# Side-chain replacements in a minibinder against ribosomal protein bS6

The starting design is a 69-residue minibinder with four strands and a helix, set against small ribosomal subunit protein bS6 from Actinomycetota.

Starting design: GVEVFVNGDAISVTQTAKSKKEAYRIMDAVKEELKEMGGKYNFDRKVVRNKDDDDDSNYDWKLLAFNEQ

Target: MRHYELMVILDPSLDERTVAPSLENFLNVIRNDGGSVEKVDVWGRRRLAYEIDKQAEGIYVVLDLNSEPASVKELDRQLNLNETVLRTKVLRRVVEPRKAARVARAAAKAKNRPEASV

Predicted structure:
Amino acid sequence: MRHYELMVILDPSLDERTVAPSLENFLNVIRNDGGSVEKVDVWGRRRLAYEIDKQAEGIYVVLDLNSEPASVKELDRQLNLNETVLRTKVLRRVVEPRKAARVARAAAKAKNRPEASV
Amino acid sequence: GVEVFVNGDAISVTQTAKSKKEAYRIMDAVKEELKEMGGKYNFDRKVVRNKDDDDDSNYDWKLLAFNEQ
Repeated sequence: MRHYELMVILDPSLDERTVAPSLENFLNVIRNDGGSVEKVDVWGRRRLAYEIDKQAEGIYVVLDLNSEPASVKELDRQLNLNETVLRTKVLRRVVEPRKAARVARAAAKAKNRPEASV
Repeated sequence: GVEVFVNGDAISVTQTAKSKKEAYRIMDAVKEELKEMGGKYNFDRKVVRNKDDDDDSNYDWKLLAFNEQ
């Protein structure tokens, strides 16, 4: 099992209140393979930097998943067949330590305080 | 600590902060670092209050960066 984030951008005409329930059937792909859905985070309607299918907005949902790689790939495939899905991005927990270290140092510097070791 | 998720053209960064002001300041610093690394990203962000008893931080923040081309 690996930790994934799956970002889904949905048609802005949808009712935000029905978004999480409508995703439940898709998420069974993960659960049926022994994975888990840790969080369904509906960000709401957001302006897109670039139009997708002539839409200037989309509904952003971020999913926190524990899944086998094949299961998240299948979920991604099923979502992209749905005409209300504008875009998906599958992200993995960090595999590139140098990029993560630069990001972590920038965050720590902005806090204006050394991070204590635990 | 900070959590970072990636694929070839997208990055998600998550951490806690003690205030909304601090969260936005940190996200701005991370955004600038990502730009310096040569990425052309579209950014979006969210801050929510964290109510956990054992956490001395009160807010969770997430910065999404994705590159469409």

The binder's first strand pairs with the backbone of target Arg92 and Val94. Its other strands cover the target's sheet around Met7, Trp43 and Leu91, and its helix lies along the target's helix. All complexes here are computed models, and the binding outcomes are predicted from them, not measured. Each mutant is made from the baseline, the best design so far.

## Mutant 1

Which is expected to bind more tightly, Val30Tyr + Arg45Phe or the baseline?

Prediction: The baseline, which stays. Binder Val30 rests against Val103 and Ala107 of the target helix, while binder Arg45, in the third strand, hydrogen-bonds through its backbone to target Arg46. The mutant cannot be placed reliably. Tyrosine may be too large to fit between the helices, but neither replacement is tested alone.

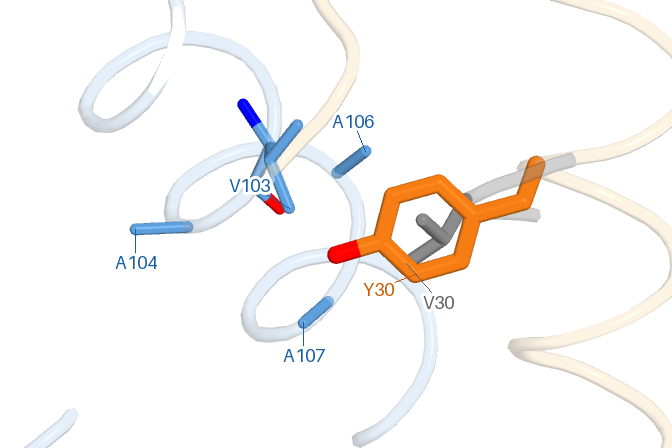
Val30Tyr overlaid on the earlier pose near target Val103 and Ala107, with the old side chain gray, the new one orange and target residues blue. Here and below, any dashes link polar atoms that lie close in one sampled model; the discussion ignores those that don't recur across predictions.

## Mutant 2

Is predicted binding better after Phe5Thr + Asn7Ile?

Prediction: No, it is worse, and the pair is dropped. In the binder's first strand, Phe5 spreads over target His3 to Glu5 and Leu91 to Arg93, and Asn7 hydrogen-bonds to the backbone of target Val90. No dependable pose emerges for the mutant. Losing either the broad ring or the hydrogen-bonding amide could be responsible.

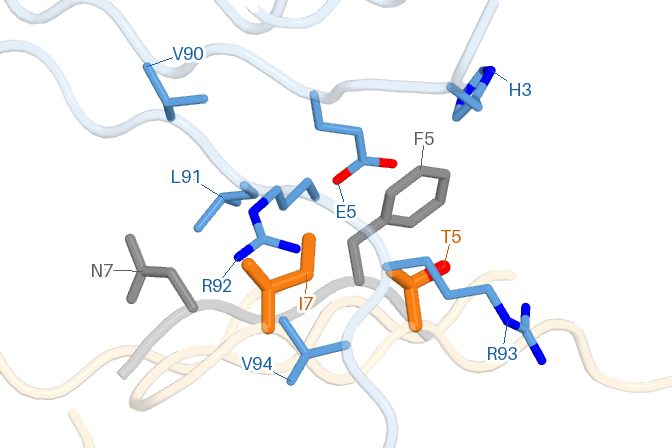
Phe5Thr + Asn7Ile beside target His3, Glu5 and Val90 to Val94.

## Mutant 3

Does Gln15Trp enhance modelled affinity over the baseline?

Prediction: No, it is comparable, and the baseline stays. Binder Gln15, in the second strand, only grazes target Ala107 and Lys111, and tryptophan finds no lasting partner. Some first-strand contacts shift, but the larger side chain appears to add nothing.

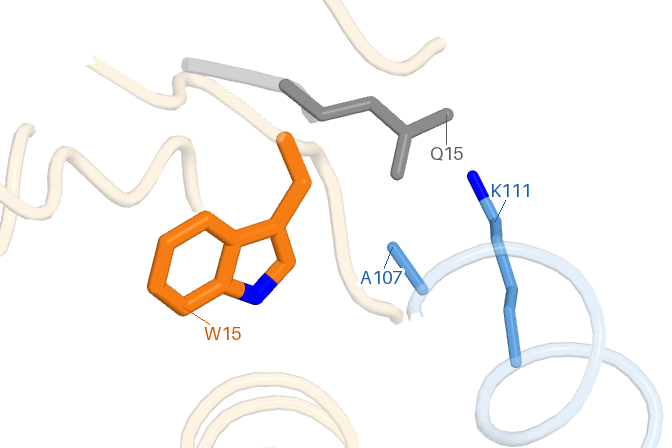
Gln15Trp with target Ala107 and Lys111.

## Mutant 4

Is predicted binding diminished by Lys46Arg?

Prediction: No, it is greatly enhanced, and this mutant becomes the baseline. Binder Lys46, in the third strand, forms a salt bridge with target Asp41 and leans on target Trp43. Arginine keeps both and adds hydrogen bonds to the backbone of target Val42 and Trp43. Its flat guanidinium group, rich in hydrogen-bond donors, probably suits this strand better. Elsewhere, backbone pairing with target Val94 passes from binder Val4 to Val6.

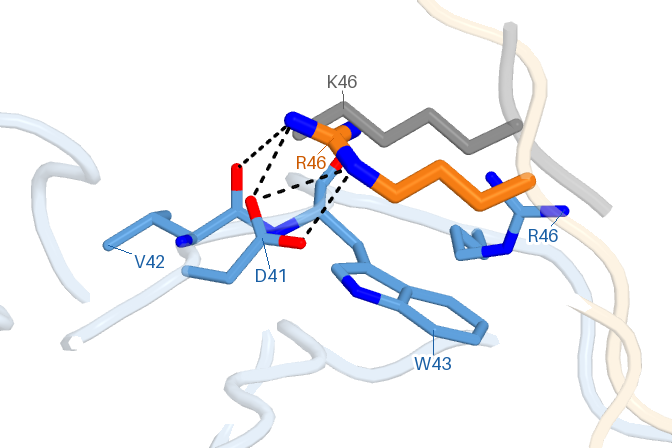
Lys46Arg with target Asp41, Val42 and Trp43.

## Mutant 5

Is Asn7Asp expected to compromise binding?

Prediction: Yes, severely, so it is discarded. In this baseline, binder Asn7 only brushes target Leu91, Arg92, Val94 and Glu96. Aspartate has nearly the same shape, yet the mutant's placement is uncertain. Repulsion from target Glu96 is a possible cause.

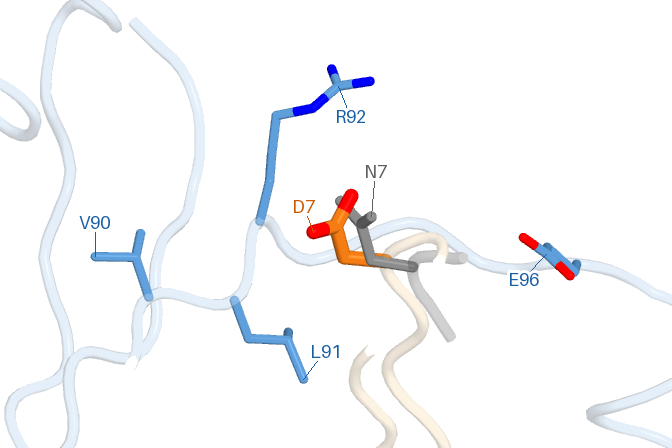
Asn7Asp overlaid on the earlier pose near target Leu91, Arg92 and Glu96.

## Mutant 6

How should Gln69Lys rank against the baseline in predicted binding?

Prediction: Level with it, so glutamine stays. The binder's last residue makes only glancing contact with target Tyr50 and Lys89, and lysine settles against nothing. This loose end seems to contribute little.

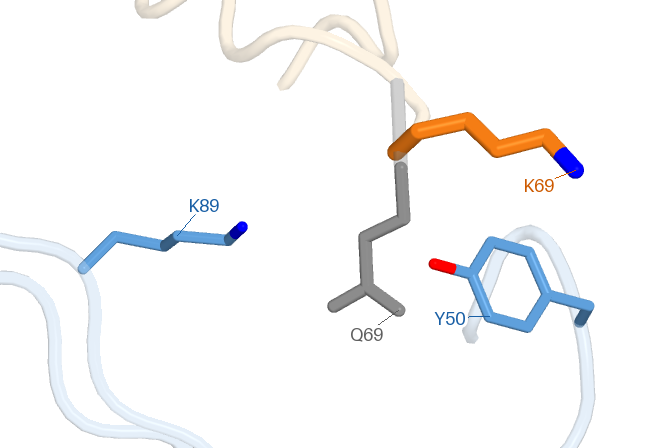
Gln69Lys with target Tyr50 and Lys89.

## Mutant 7

Between Val2Ile + Arg25Glu and the baseline, which is modelled to bind more tightly?

Prediction: The mutant, which becomes the baseline. Binder Ile2 sits against target Ala104, as valine does. In the binder helix, Arg25 hydrogen-bonds to the backbone of target Ala110 and Arg113, whereas glutamate hardly reaches Ala110. Binder Asn7 gains a hydrogen bond to the backbone of target Arg92. A negative charge may suit the target's basic helix, but the gain cannot be assigned to either replacement.

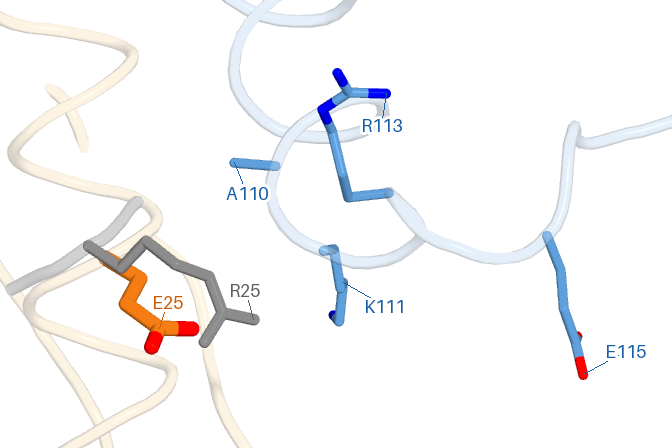
Arg25Glu with target Ala110, Lys111 and Arg113.

## Mutant 8

Is computed binding better after Asn42Ile + Arg45Phe, or not?

Prediction: It is far worse, and neither is kept. Both lie in the binder's third strand. Asn42 touches target Ala49 and Tyr50, while isoleucine retains only Tyr50. Binder Phe45 preserves the backbone hydrogen bond to target Arg46, but the binder's own Arg46 loses its packing against target Asp41 and approaches the like-charged Lys39. That disturbance may explain the drop.

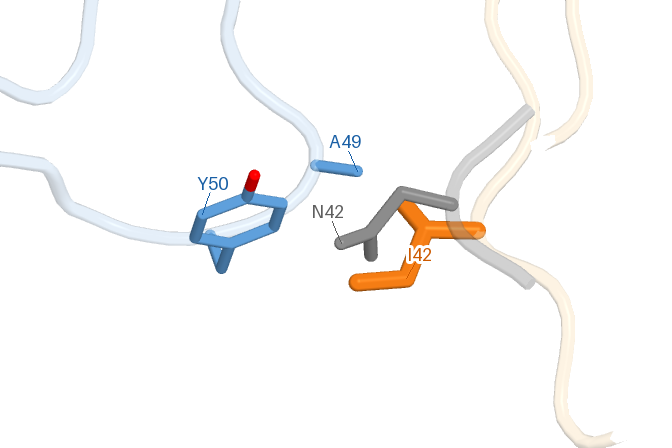
Asn42Ile with target Ala49 and Tyr50.

## Mutant 9

Does Phe5Tyr + Ile11Val show enhanced predicted affinity?

Prediction: Yes, and both are carried forward. Binder Tyr5 covers target Arg93, Val94 and Val95, just as phenylalanine does. Binder residue 11, in the second strand, skims target Leu91 with either side chain. The contacts do not explain the improvement.

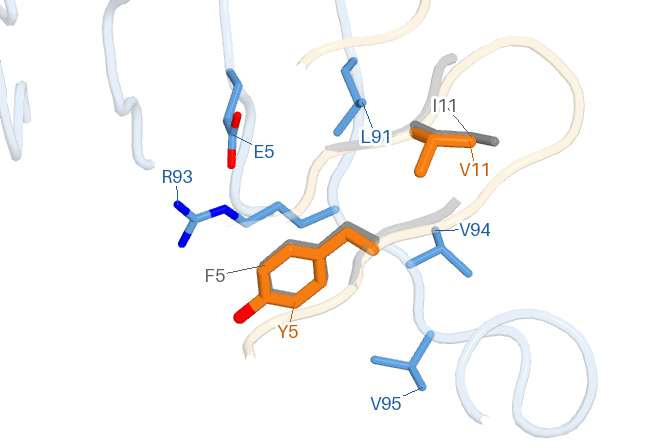
Phe5Tyr + Ile11Val with target Leu91 and Arg93 to Val95.

## Mutant 10

Is modelled binding diminished in Asp44Leu + Arg46Lys?

Prediction: Yes, and the baseline stands. Binder Asp44, in the third strand, hydrogen-bonds to target Tyr60. Leucine trades that bond for nonpolar contact with target Met7, Trp43 and Tyr60. Binder Lys46 keeps the salt bridge to target Asp41 but no longer packs against it. Given mutant 4, losing arginine is a likely cause, and leucine's own effect is unresolved.

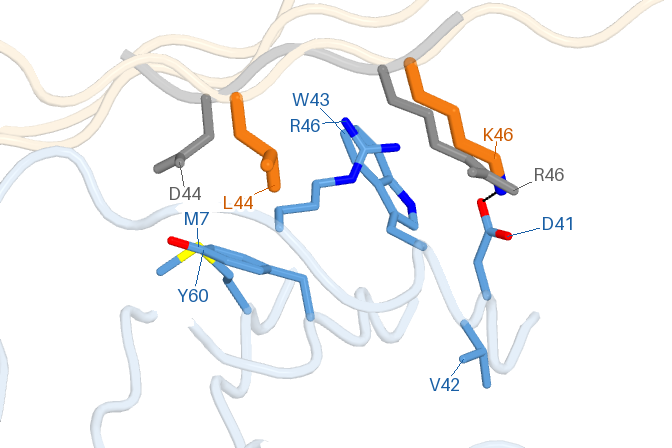
Asp44Leu + Arg46Lys with target Met7, Asp41, Trp43 and Tyr60.

## Mutant 11

Does Val11Ile + Arg46Ala compromise predicted binding?

Prediction: Yes, heavily, so the pair is dropped. Binder residue 11 remains at the fringe of target Leu91. Alanine at binder position 46 is too short to reach target Asp41 or Trp43, so the salt bridge and packing disappear. That probably dominates, although it is not isolated here.

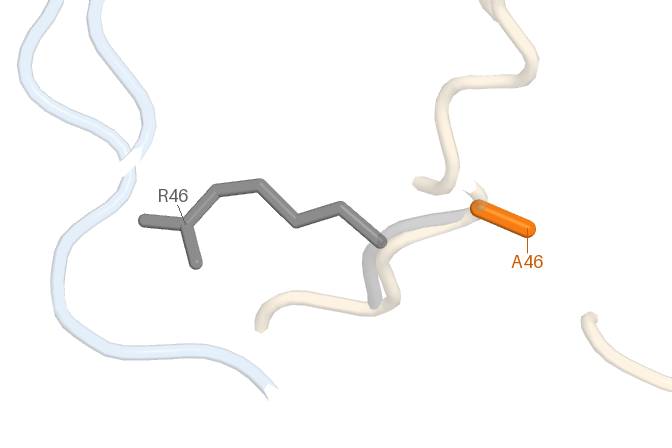
Arg46Ala, with the old binder overlaid on the new pose and no target residue near enough to draw.

## Mutant 12

Where does Tyr5Gln + Val6Tyr rank against the baseline in computed binding?

Prediction: Far below, and it is discarded. Binder Gln5 keeps target Arg93 but gives up the ring's contacts with Val94 and Val95. Binder Tyr6 still touches target Glu96 and Lys99, yet lacks valine's backbone hydrogen bond to target Val94. Together the replacements seem to loosen the strand pairing.

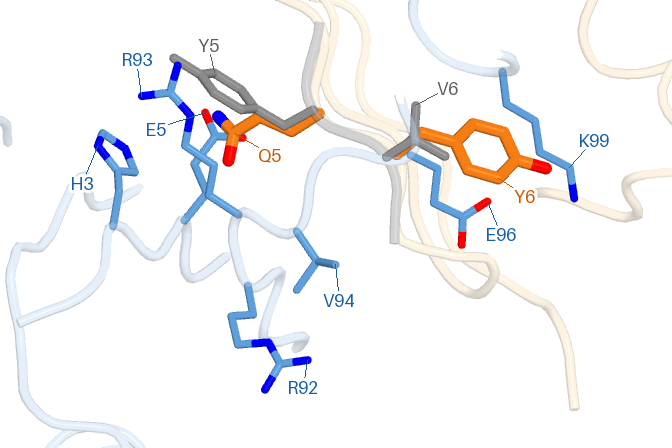
Tyr5Gln + Val6Tyr with target Arg93, Val94, Glu96 and Lys99.

## Mutant 13

Which is predicted to hold the target more tightly, Leu34Trp + Asn67Tyr or the baseline?

Prediction: The baseline, by a wide margin, so it stays. Leu34 in the binder helix meets target Val103, while Asn67 in the binder's fourth strand scarcely reaches target Lys89. Neither new ring makes a stable contact, and binder Val13 also loses target Val103. Tryptophan may disrupt this aliphatic cluster, though the tyrosine could contribute.

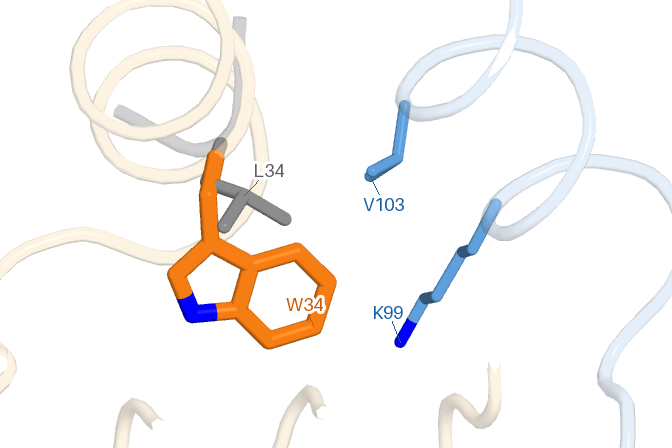
Leu34Trp with target Lys99 and Val103.

## Mutant 14

Is binding expected to be better after Asn7Glu?

Prediction: No, it is far worse, and asparagine stays. Binder Asn7 hydrogen-bonds to the backbone of target Arg92. Glutamate instead lies against target Val90 and Leu91, and binder Tyr5 moves from target Val94 and Val95 to Tyr4 and Glu5. Together with mutants 2 and 5, this suggests a need for the neutral amide, whose hydrogen-bond donor the other side chains lack.

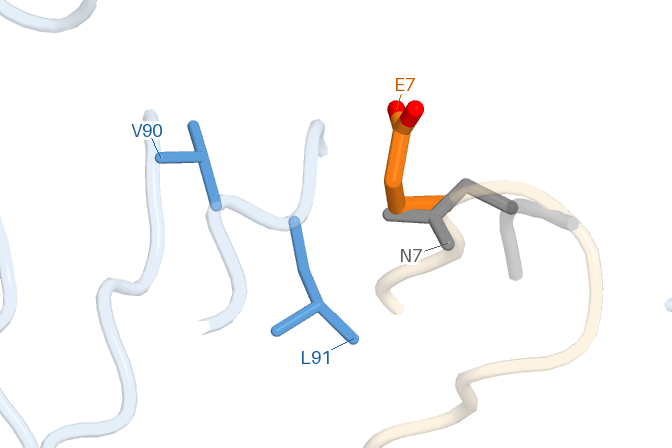
Asn7Glu near target Val90 and Leu91, with the old binder overlaid on the new pose.

## Mutant 15

Does Asp44Thr + Lys62Asp compromise modelled binding?

Prediction: Yes, greatly, and neither is kept. Binder Thr44 touches target Trp43, Arg46 and Tyr60 but lacks aspartate's hydrogen bond to Tyr60. In the binder's fourth strand, Asp62 stays against target Trp43 but forfeits lysine's salt bridge to target Glu5. Backbone pairing with target Val94 also disappears. Either lost polar contact could underlie the decline.

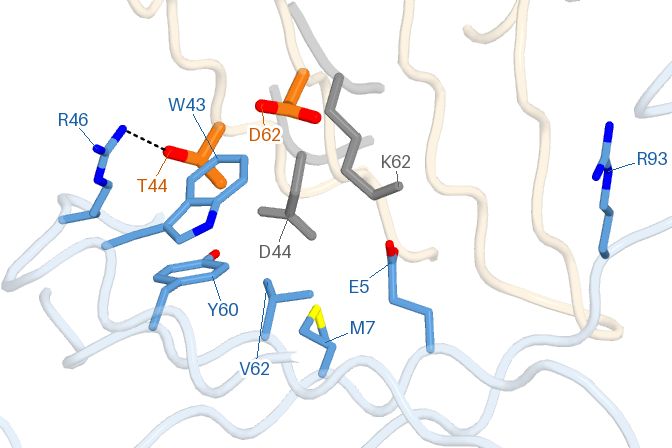
Asp44Thr + Lys62Asp with target Glu5, Trp43, Arg46 and Tyr60.

## Mutant 16

Does Val6Ile enhance predicted affinity over the baseline?

Prediction: No, it diminishes it, so valine stays. Binder Ile6 retains the backbone bond to target Val94 and contact with Lys99, but loses Glu96. Farther away, binder Asp44 and Arg45 lose their hydrogen bonds to target Tyr60 and Arg46. The extra carbon may shift how the whole binder sits.

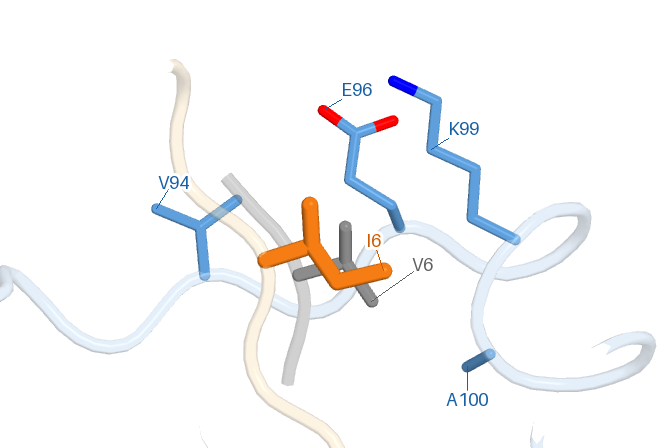
Val6Ile with target Val94, Glu96 and Lys99.

## Mutant 17

Is computed binding diminished in Ala10Val + Phe66Ile?

Prediction: Yes, sharply, and the baseline stands. Binder Phe66, in the fourth strand, spans target Met7, Lys89 and Leu91, whereas isoleucine misses Leu91. In the binder's second strand, Val10 keeps alanine's contact with target Leu91 and adds Lys89. Binder Ser12 and Leu64 also lose some packing. The patch may prefer a flat ring beside a small residue to two branched side chains.

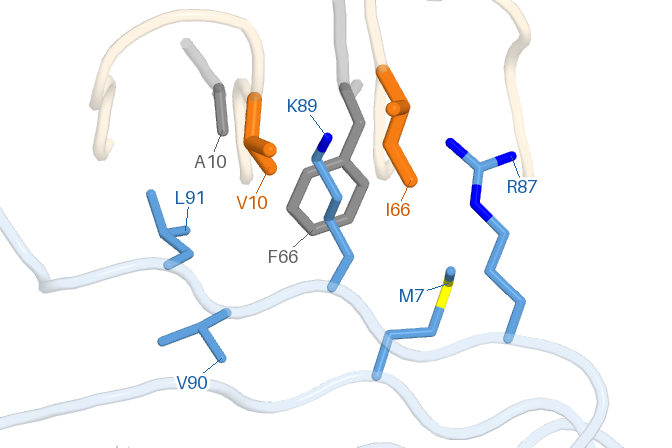
Ala10Val + Phe66Ile with target Met7, Lys89 and Leu91.

## What the target wants from a binder

The best design is mutant 9, which carries Val2Ile + Phe5Tyr + Ile11Val + Arg25Glu + Lys46Arg and is predicted to bind far better than the starting design.

Its sequence: GIEVYVNGDAVSVTQTAKSKKEAYEIMDAVKEELKEMGGKYNFDRRVVRNKDDDDDSNYDWKLLAFNEQ

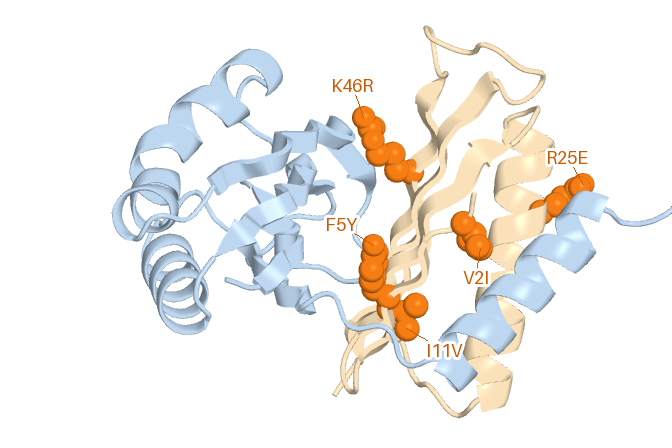
The final complex, with the target pale blue, the binder pale orange and side chains that differ from the start as orange spheres.

The predictions most clearly favor arginine at binder position 46, against target Asp41 and Trp43. Along the binder's first strand they favor an aromatic ring at 5, valine at 6 and asparagine at 7, following target Arg92 to Glu96.

Evidence from paired replacements is less specific. On the binder it supports aliphatic Val30 and Leu34 against the target helix, Ala10 and Phe66 over target Leu91, Asp44 facing target Tyr60, and Lys62 facing target Glu5. Binder Ile2 with Glu25, and Tyr5 with Val11, are favored as pairs.

The predictions argue against acids at binder position 7, extra bulk at 6 and shorter side chains at 46, and more tentatively against large rings at 30, 34 and 45. The replacements tried at peripheral positions 15 and 69 bring no predicted gain.